# Editing a minibinder against protein adenylyltransferase

Target, protein adenylyltransferase: MKFGIDDLKLKSIVDVIKKYSVEKAVIFGSRARGDYKKTSDIDIAIYSKELNDKELNLLTNELYELDIIYKIDLLEYYRLSKNSLKEKIELEGIRIV

Starting binder: NPWTEVESITVERIAKVVEMPLEEILKNGYKAVAYERNGRVVFIVRDADGRIKALARIERSKLPQ

All structures and binding changes described here are computed predictions, not laboratory measurements.

## p.Trp3Thr

Binder Trp3, in a loop, lies against target Leu58 and hydrogen-bonds through its backbone to target Lys54. What happens when it becomes threonine?

Predicted affinity is far lower, and the mutant cannot be placed reliably on the target. Threonine could still offer the backbone bond, so the likely loss is the large ring covering the leucine. The starting sequence remains the working design.

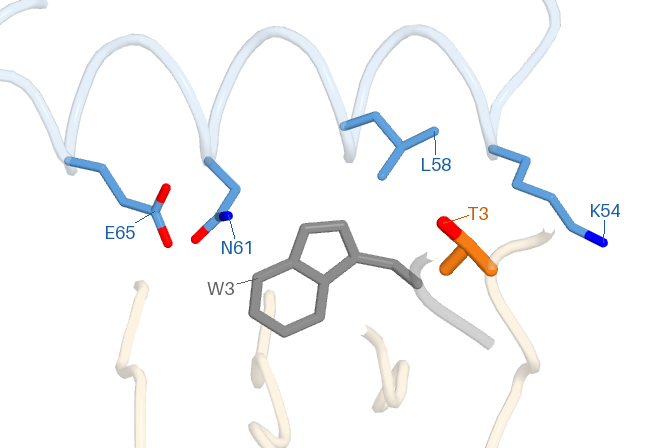
The p.Trp3Thr edit, with the old side chain in gray, the new one in orange, and target Lys54, Leu58, Asn61 and Glu65 in blue. Dashes in these pictures mark polar contacts in a single prediction; the text goes by what most predictions agree on, which may be fewer bonds.

## p.Tyr35Phe

On the binder's first strand, Tyr35 rests against target Lys54 and Asn57 and hydrogen-bonds to the latter. How does phenylalanine, the same ring without the hydroxyl, compare?

The edit is predicted to impair binding and is dropped. No dependable arrangement emerges, but the result suggests that the hydroxyl's bond to target Asn57 matters.

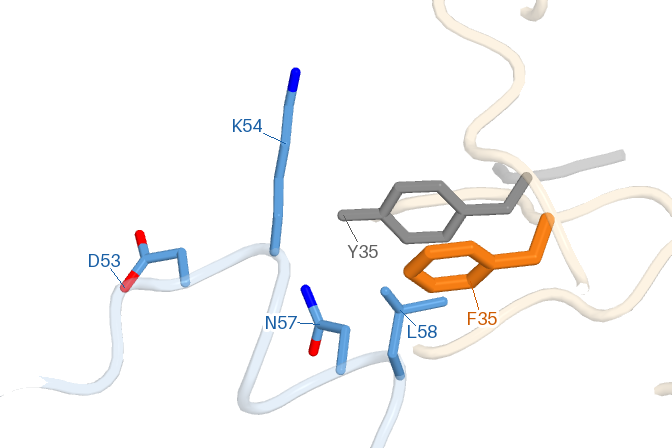
The p.Tyr35Phe edit beside target Asp53, Lys54, Asn57 and Leu58.

## p.Lys31Val

Binder Lys31, also on the first strand, forms a salt bridge with Asp53 on a target helix. What does valine do here?

Predicted affinity is lower, so lysine stays. The mutant's position on the target is uncertain. A short, uncharged side chain cannot pair with aspartate, which probably explains the cost.

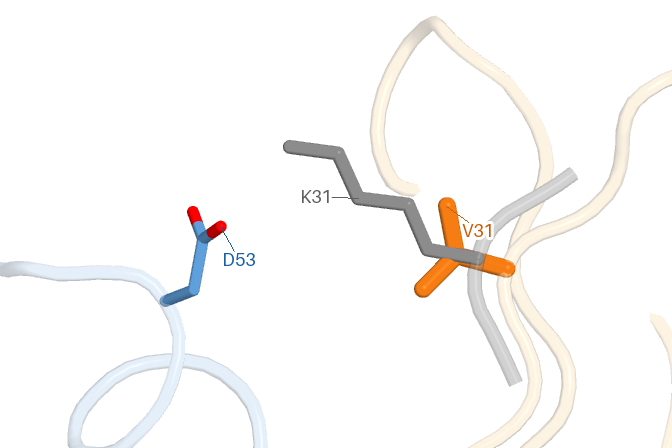
The p.Lys31Val edit with target Asp53.

## p.Arg57Lys

From the third strand, binder Arg57 only grazes target Asn61, Tyr64 and Glu65. Does it matter if lysine supplies the positive charge instead?

The swap is predicted to impair binding and is not kept. With no trustworthy model of the mutant complex, those faint contacts explain little, though charge alone seems insufficient.

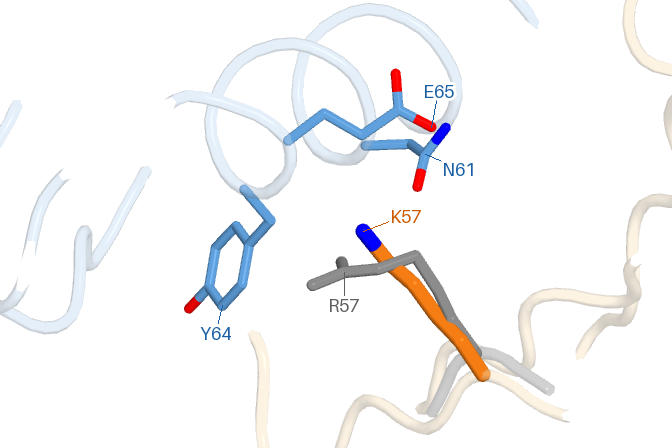
The p.Arg57Lys edit near target Asn61, Tyr64 and Glu65.

## p.Ile44Thr

Binder Ile44, on the second strand, presses against target Asn57. What follows from putting the smaller, more polar threonine there?

Predicted affinity falls sharply, and the working design keeps isoleucine. The mutant finds no clear placement. Both residues suit a strand, so the likelier cause is the loss of nonpolar bulk against the target helix.

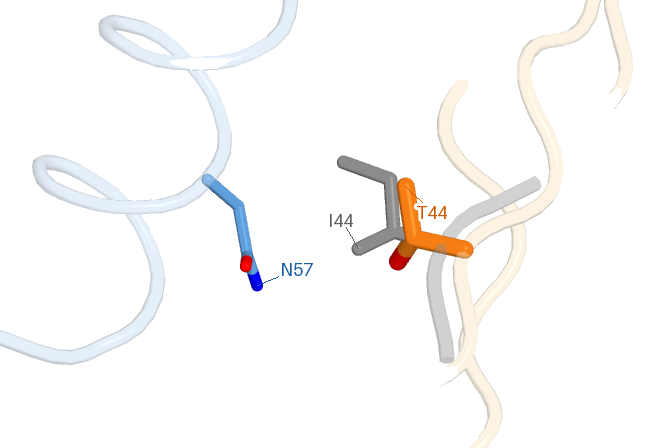
The p.Ile44Thr edit, overlaid on the working design's pose, with target Asn57.

## p.Asp49Tyr

Binder Asp49 sits in a loop that meets target loop residues Leu80 and Ser81, and it hydrogen-bonds to both the backbone and side chain of that serine. How does tyrosine fare in its place?

This mutant has lower predicted affinity and is set aside. Its contacts are unresolved, but a long aromatic side chain probably cannot reproduce the compact carboxylate's hydrogen bonds.

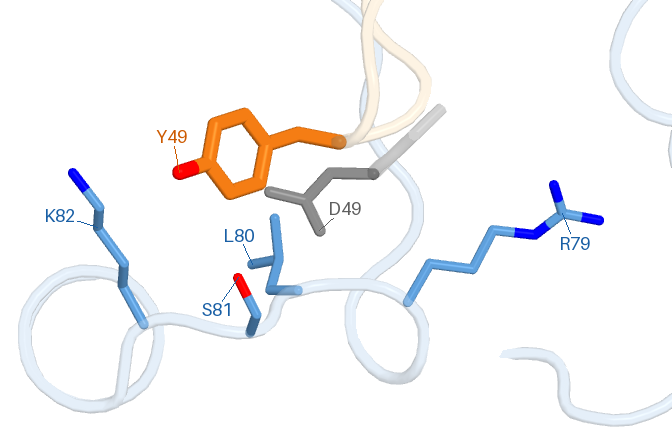
The p.Asp49Tyr edit among target Arg79, Leu80, Ser81 and Lys82.

## p.Arg57Met

Binder Arg57 makes only glancing contact with target Asn61, Tyr64 and Glu65. What if it becomes methionine, which is flexible but uncharged?

The edit is predicted to impair binding severely, leaving no convincing bound arrangement, and arginine stays. Since lysine also fell short, both the charge and the shape of arginine's guanidinium tip may count, although the sparse contacts do not account for so large an effect.

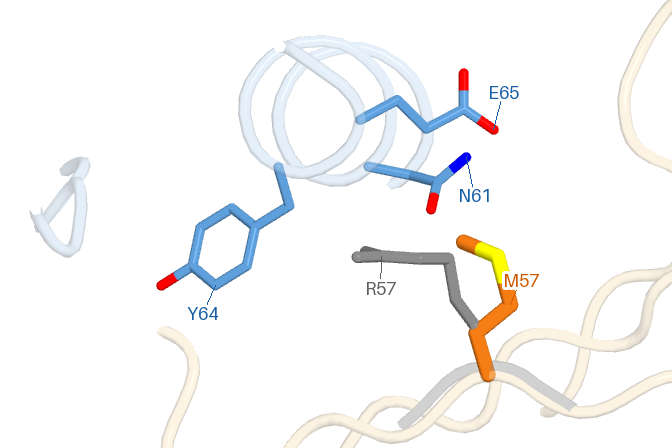
The p.Arg57Met edit, overlaid on the working design's pose, with target Asn61, Tyr64 and Glu65.

## p.Gly50Arg

Gly50, in a binder loop, has no consistent contact with the target. What comes of giving it an arginine side chain?

Predicted affinity is higher, and this mutant becomes the working design. Arg50 forms salt bridges with target Asp53 and Glu76, hydrogen-bonds to the backbone of target Leu51, and lies along target Leu56 and Arg79. These gains apparently outweigh any repulsion from the nearby positive charge of Arg79.

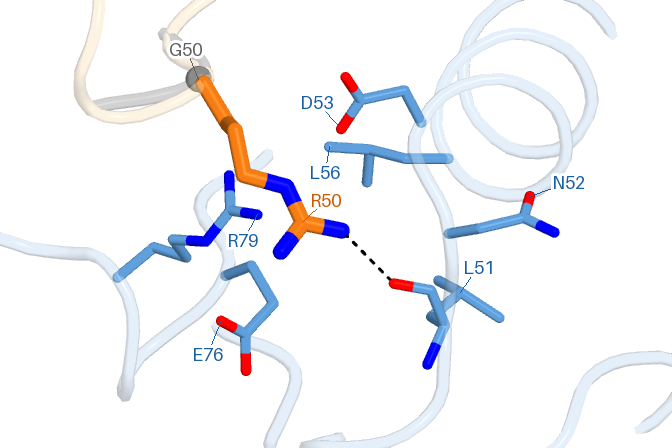
The p.Gly50Arg edit with target Leu51, Asn52, Asp53, Leu56, Glu76 and Arg79.

## p.Asp49Met

With Arg50 now beside it, binder Asp49 still touches target Leu80 and Ser81 and hydrogen-bonds to the serine. What is the effect of methionine here?

Predicted affinity is far below that of the working design, so aspartate is retained. Where the mutant would sit is unclear. Methionine and tyrosine both give up the short carboxylate, which points to its bonds with target Ser81 as the important feature.

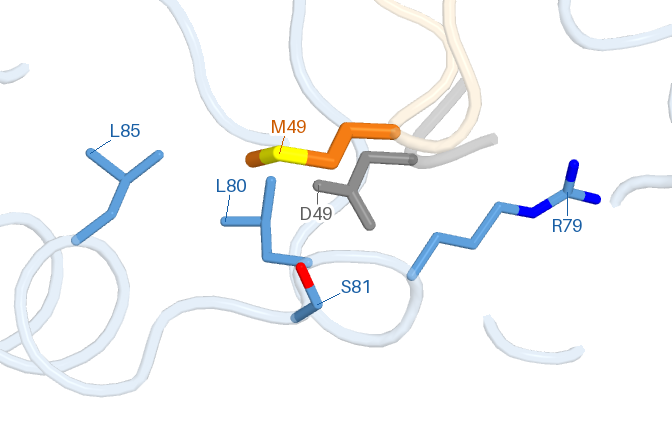
The p.Asp49Met edit beside target Arg79, Leu80, Ser81 and Leu85.

## p.Ile52His

Further along the loop, binder Ile52 leans on target Thr60. How does the interface respond to histidine?

Binding is predicted to be greatly impaired, and the edit is discarded. No reliable contacts can be read for the mutant. A flat, polar ring may be a poor substitute for branched hydrocarbon against the threonine.

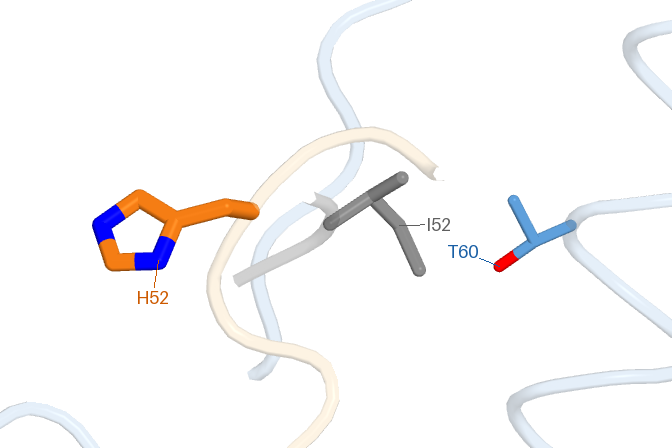
The p.Ile52His edit, overlaid on the working design's pose, with target Thr60.

## p.Arg46Trp

In the working design, Arg46 on the second strand touches target Leu56 and hydrogen-bonds to target Asn57. What does exchanging it for tryptophan do?

The edit is predicted to improve binding greatly and is carried forward. Trp46 lies against target Asp53 and Asn57. Binder Arg50 gains a hydrogen bond to target Asn57 while losing its salt bridge to target Glu76, and binder Arg57 settles against target Glu65. The broad ring plausibly covers the helix better while Arg50 takes over the hydrogen bonding. Removing a positive charge near Arg50 may also help.

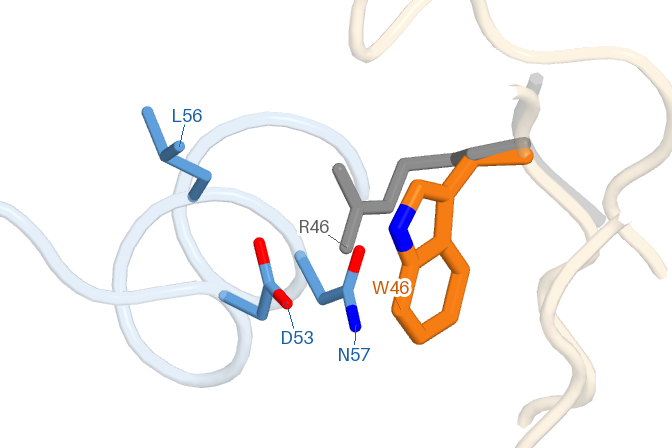
The p.Arg46Trp edit with target Asp53, Leu56 and Asn57.

## p.Val42Leu

Binder Val42, on the second strand, contacts target Asn61. Does leucine, one carbon larger, make a difference?

Predicted affinity rises, and Leu42 joins Trp46 and Arg50 in the working design. Leucine keeps the contact with target Asn61, which binder Leu55 now also touches, while binder Arg57 loses its packing against target Glu65. A snugger fit around that asparagine is the likely benefit.

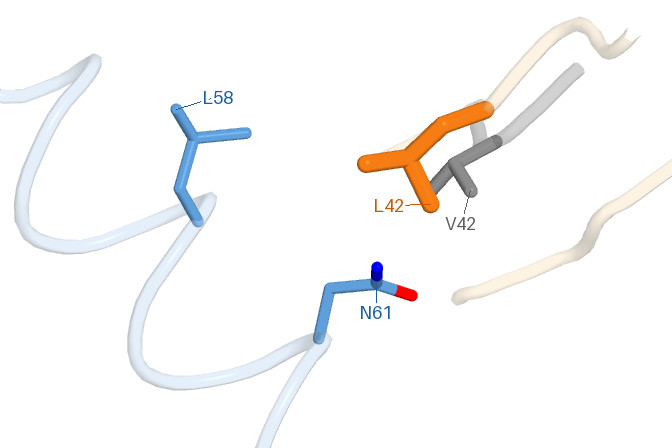
The p.Val42Leu edit near target Leu58 and Asn61.

## p.Arg51Phe

Binder loop residue Arg51 lies against Leu75 on a target strand. What happens when phenylalanine faces that leucine instead?

The mutant's predicted affinity is much lower, with no well-defined complex, so Arg51 remains. The leucine contact alone does not explain this. Perhaps a rigid ring cannot follow the path of arginine's flexible chain, or the charge matters.

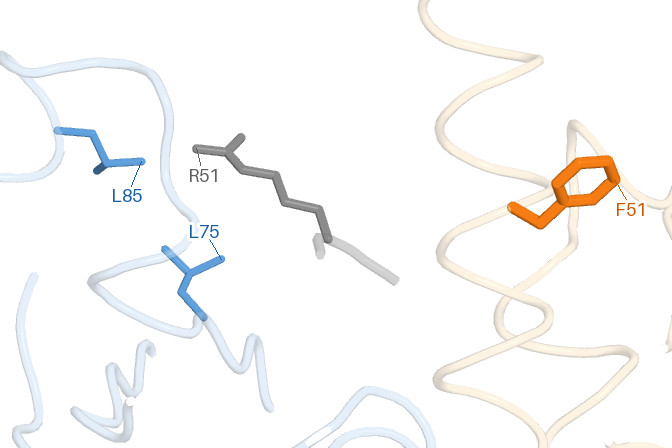
The p.Arg51Phe edit, overlaid on the working design's pose, with target Leu75 and Leu85.

## p.Arg50Leu

Binder Arg50 now pairs with target Asp53, hydrogen-bonds to target Asn57, and touches target Leu56 and the like-charged Arg79. How does neutral leucine compare?

It is predicted to impair binding heavily and is not adopted. The mutant's orientation is left in doubt. Leucine removes any repulsion but can form neither the salt bridge nor the hydrogen bond, so those polar contacts appear to be worth much more.

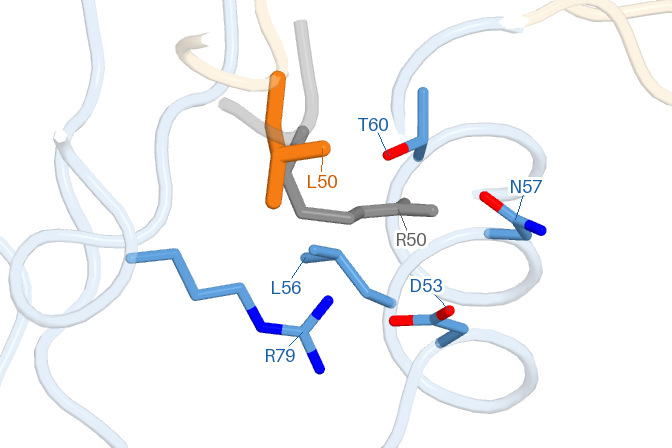
The p.Arg50Leu edit among target Asp53, Leu56, Asn57, Thr60 and Arg79.

## p.Thr4Gln

Thr4, in the loop at the binder's N-terminus, just brushes target Lys54. What does the longer glutamine change?

Predicted affinity is essentially unchanged, and the working design keeps threonine. Gln4 makes the same marginal contact, suggesting that neither side chain contributes much to the interface.

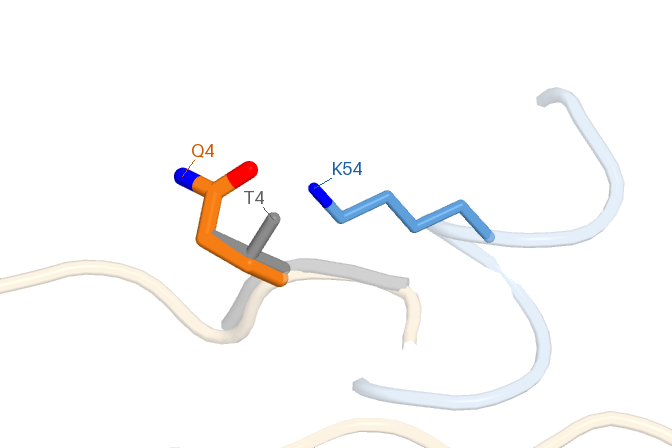
The p.Thr4Gln edit with target Lys54.

## p.Tyr35Asp

Binder Tyr35 still rests on target Lys54 and Asn57, with a hydrogen bond to the asparagine. What results from placing aspartate's negative charge near that lysine?

Predicted affinity drops steeply, and tyrosine is kept. The modelled complex is too uncertain to show any new charge pairing. Phenylalanine gave up only the hydroxyl, whereas aspartate also gives up the ring and its reach, so both parts of tyrosine probably contribute.

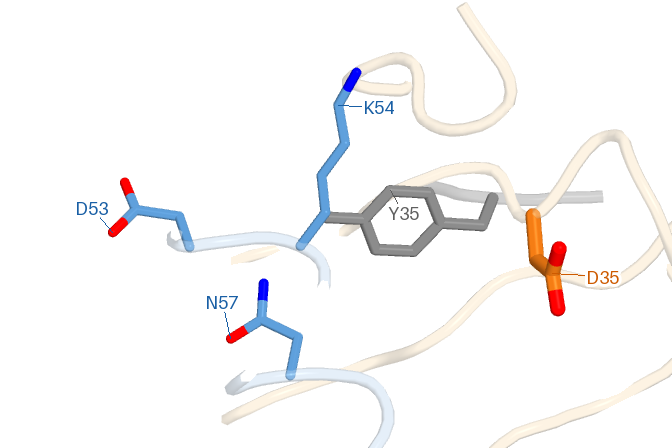
The p.Tyr35Asp edit beside target Asp53, Lys54 and Asn57.

## The final design

The best design overall carries p.Val42Leu, p.Arg46Trp and p.Gly50Arg. Its predicted affinity is far higher than that of the starting binder, and its interface is modelled with confidence.

Final binder: NPWTEVESITVERIAKVVEMPLEEILKNGYKAVAYERNGRVLFIVWDADRRIKALARIERSKLPQ

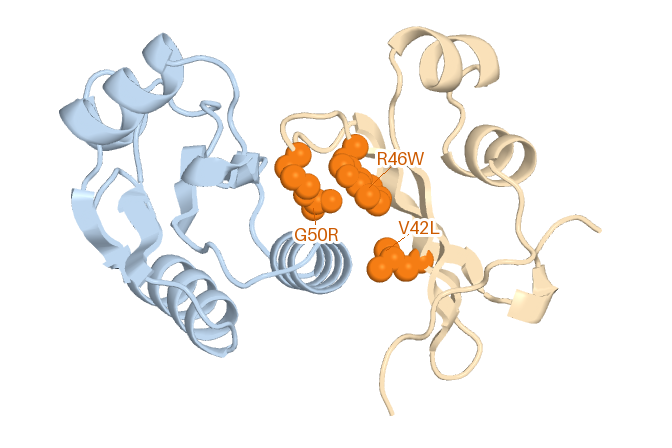
The whole final complex, with the target in pale blue, the binder in pale orange, and the side chains that differ from the start as orange spheres.

## What this target wants from a binder

The predictions favor close coverage of the target helix running from Asp53 to Glu65, with aromatic and aliphatic side chains even where its surface is polar. Binder Tyr35, Ile44 and Trp46 surround target Asn57, with the tyrosine adding a hydrogen bond. Binder Leu42 and Leu55 meet target Asn61, and Leu55 also touches target Tyr64. A large ring at binder position 3 covers target Leu58, and a branched nonpolar residue at binder position 52 meets target Thr60.

They also favor well-placed polar groups. Binder Asp49 hydrogen-bonds to target Ser81, and binder Arg50 reaches target Asp53 and Asn57. Arginine is preferred over the alternatives tried at binder position 51, against target Leu75, and at position 57, which hydrogen-bonds to target Asn61 in the final model. Lysine is preferred to valine at binder position 31, although its starting salt bridge is not among the final contacts.

The predictions argue against shrinking the binder's packing residues or making them more polar, and against trading its hydrogen-bonding groups at positions 35, 49 and 50 for nonpolar ones. Even a conservative swap at a lightly touching position can lower predicted affinity. The one favorable replacement of a charged residue, p.Arg46Trp, comes where a neighbor picks up the lost hydrogen bond.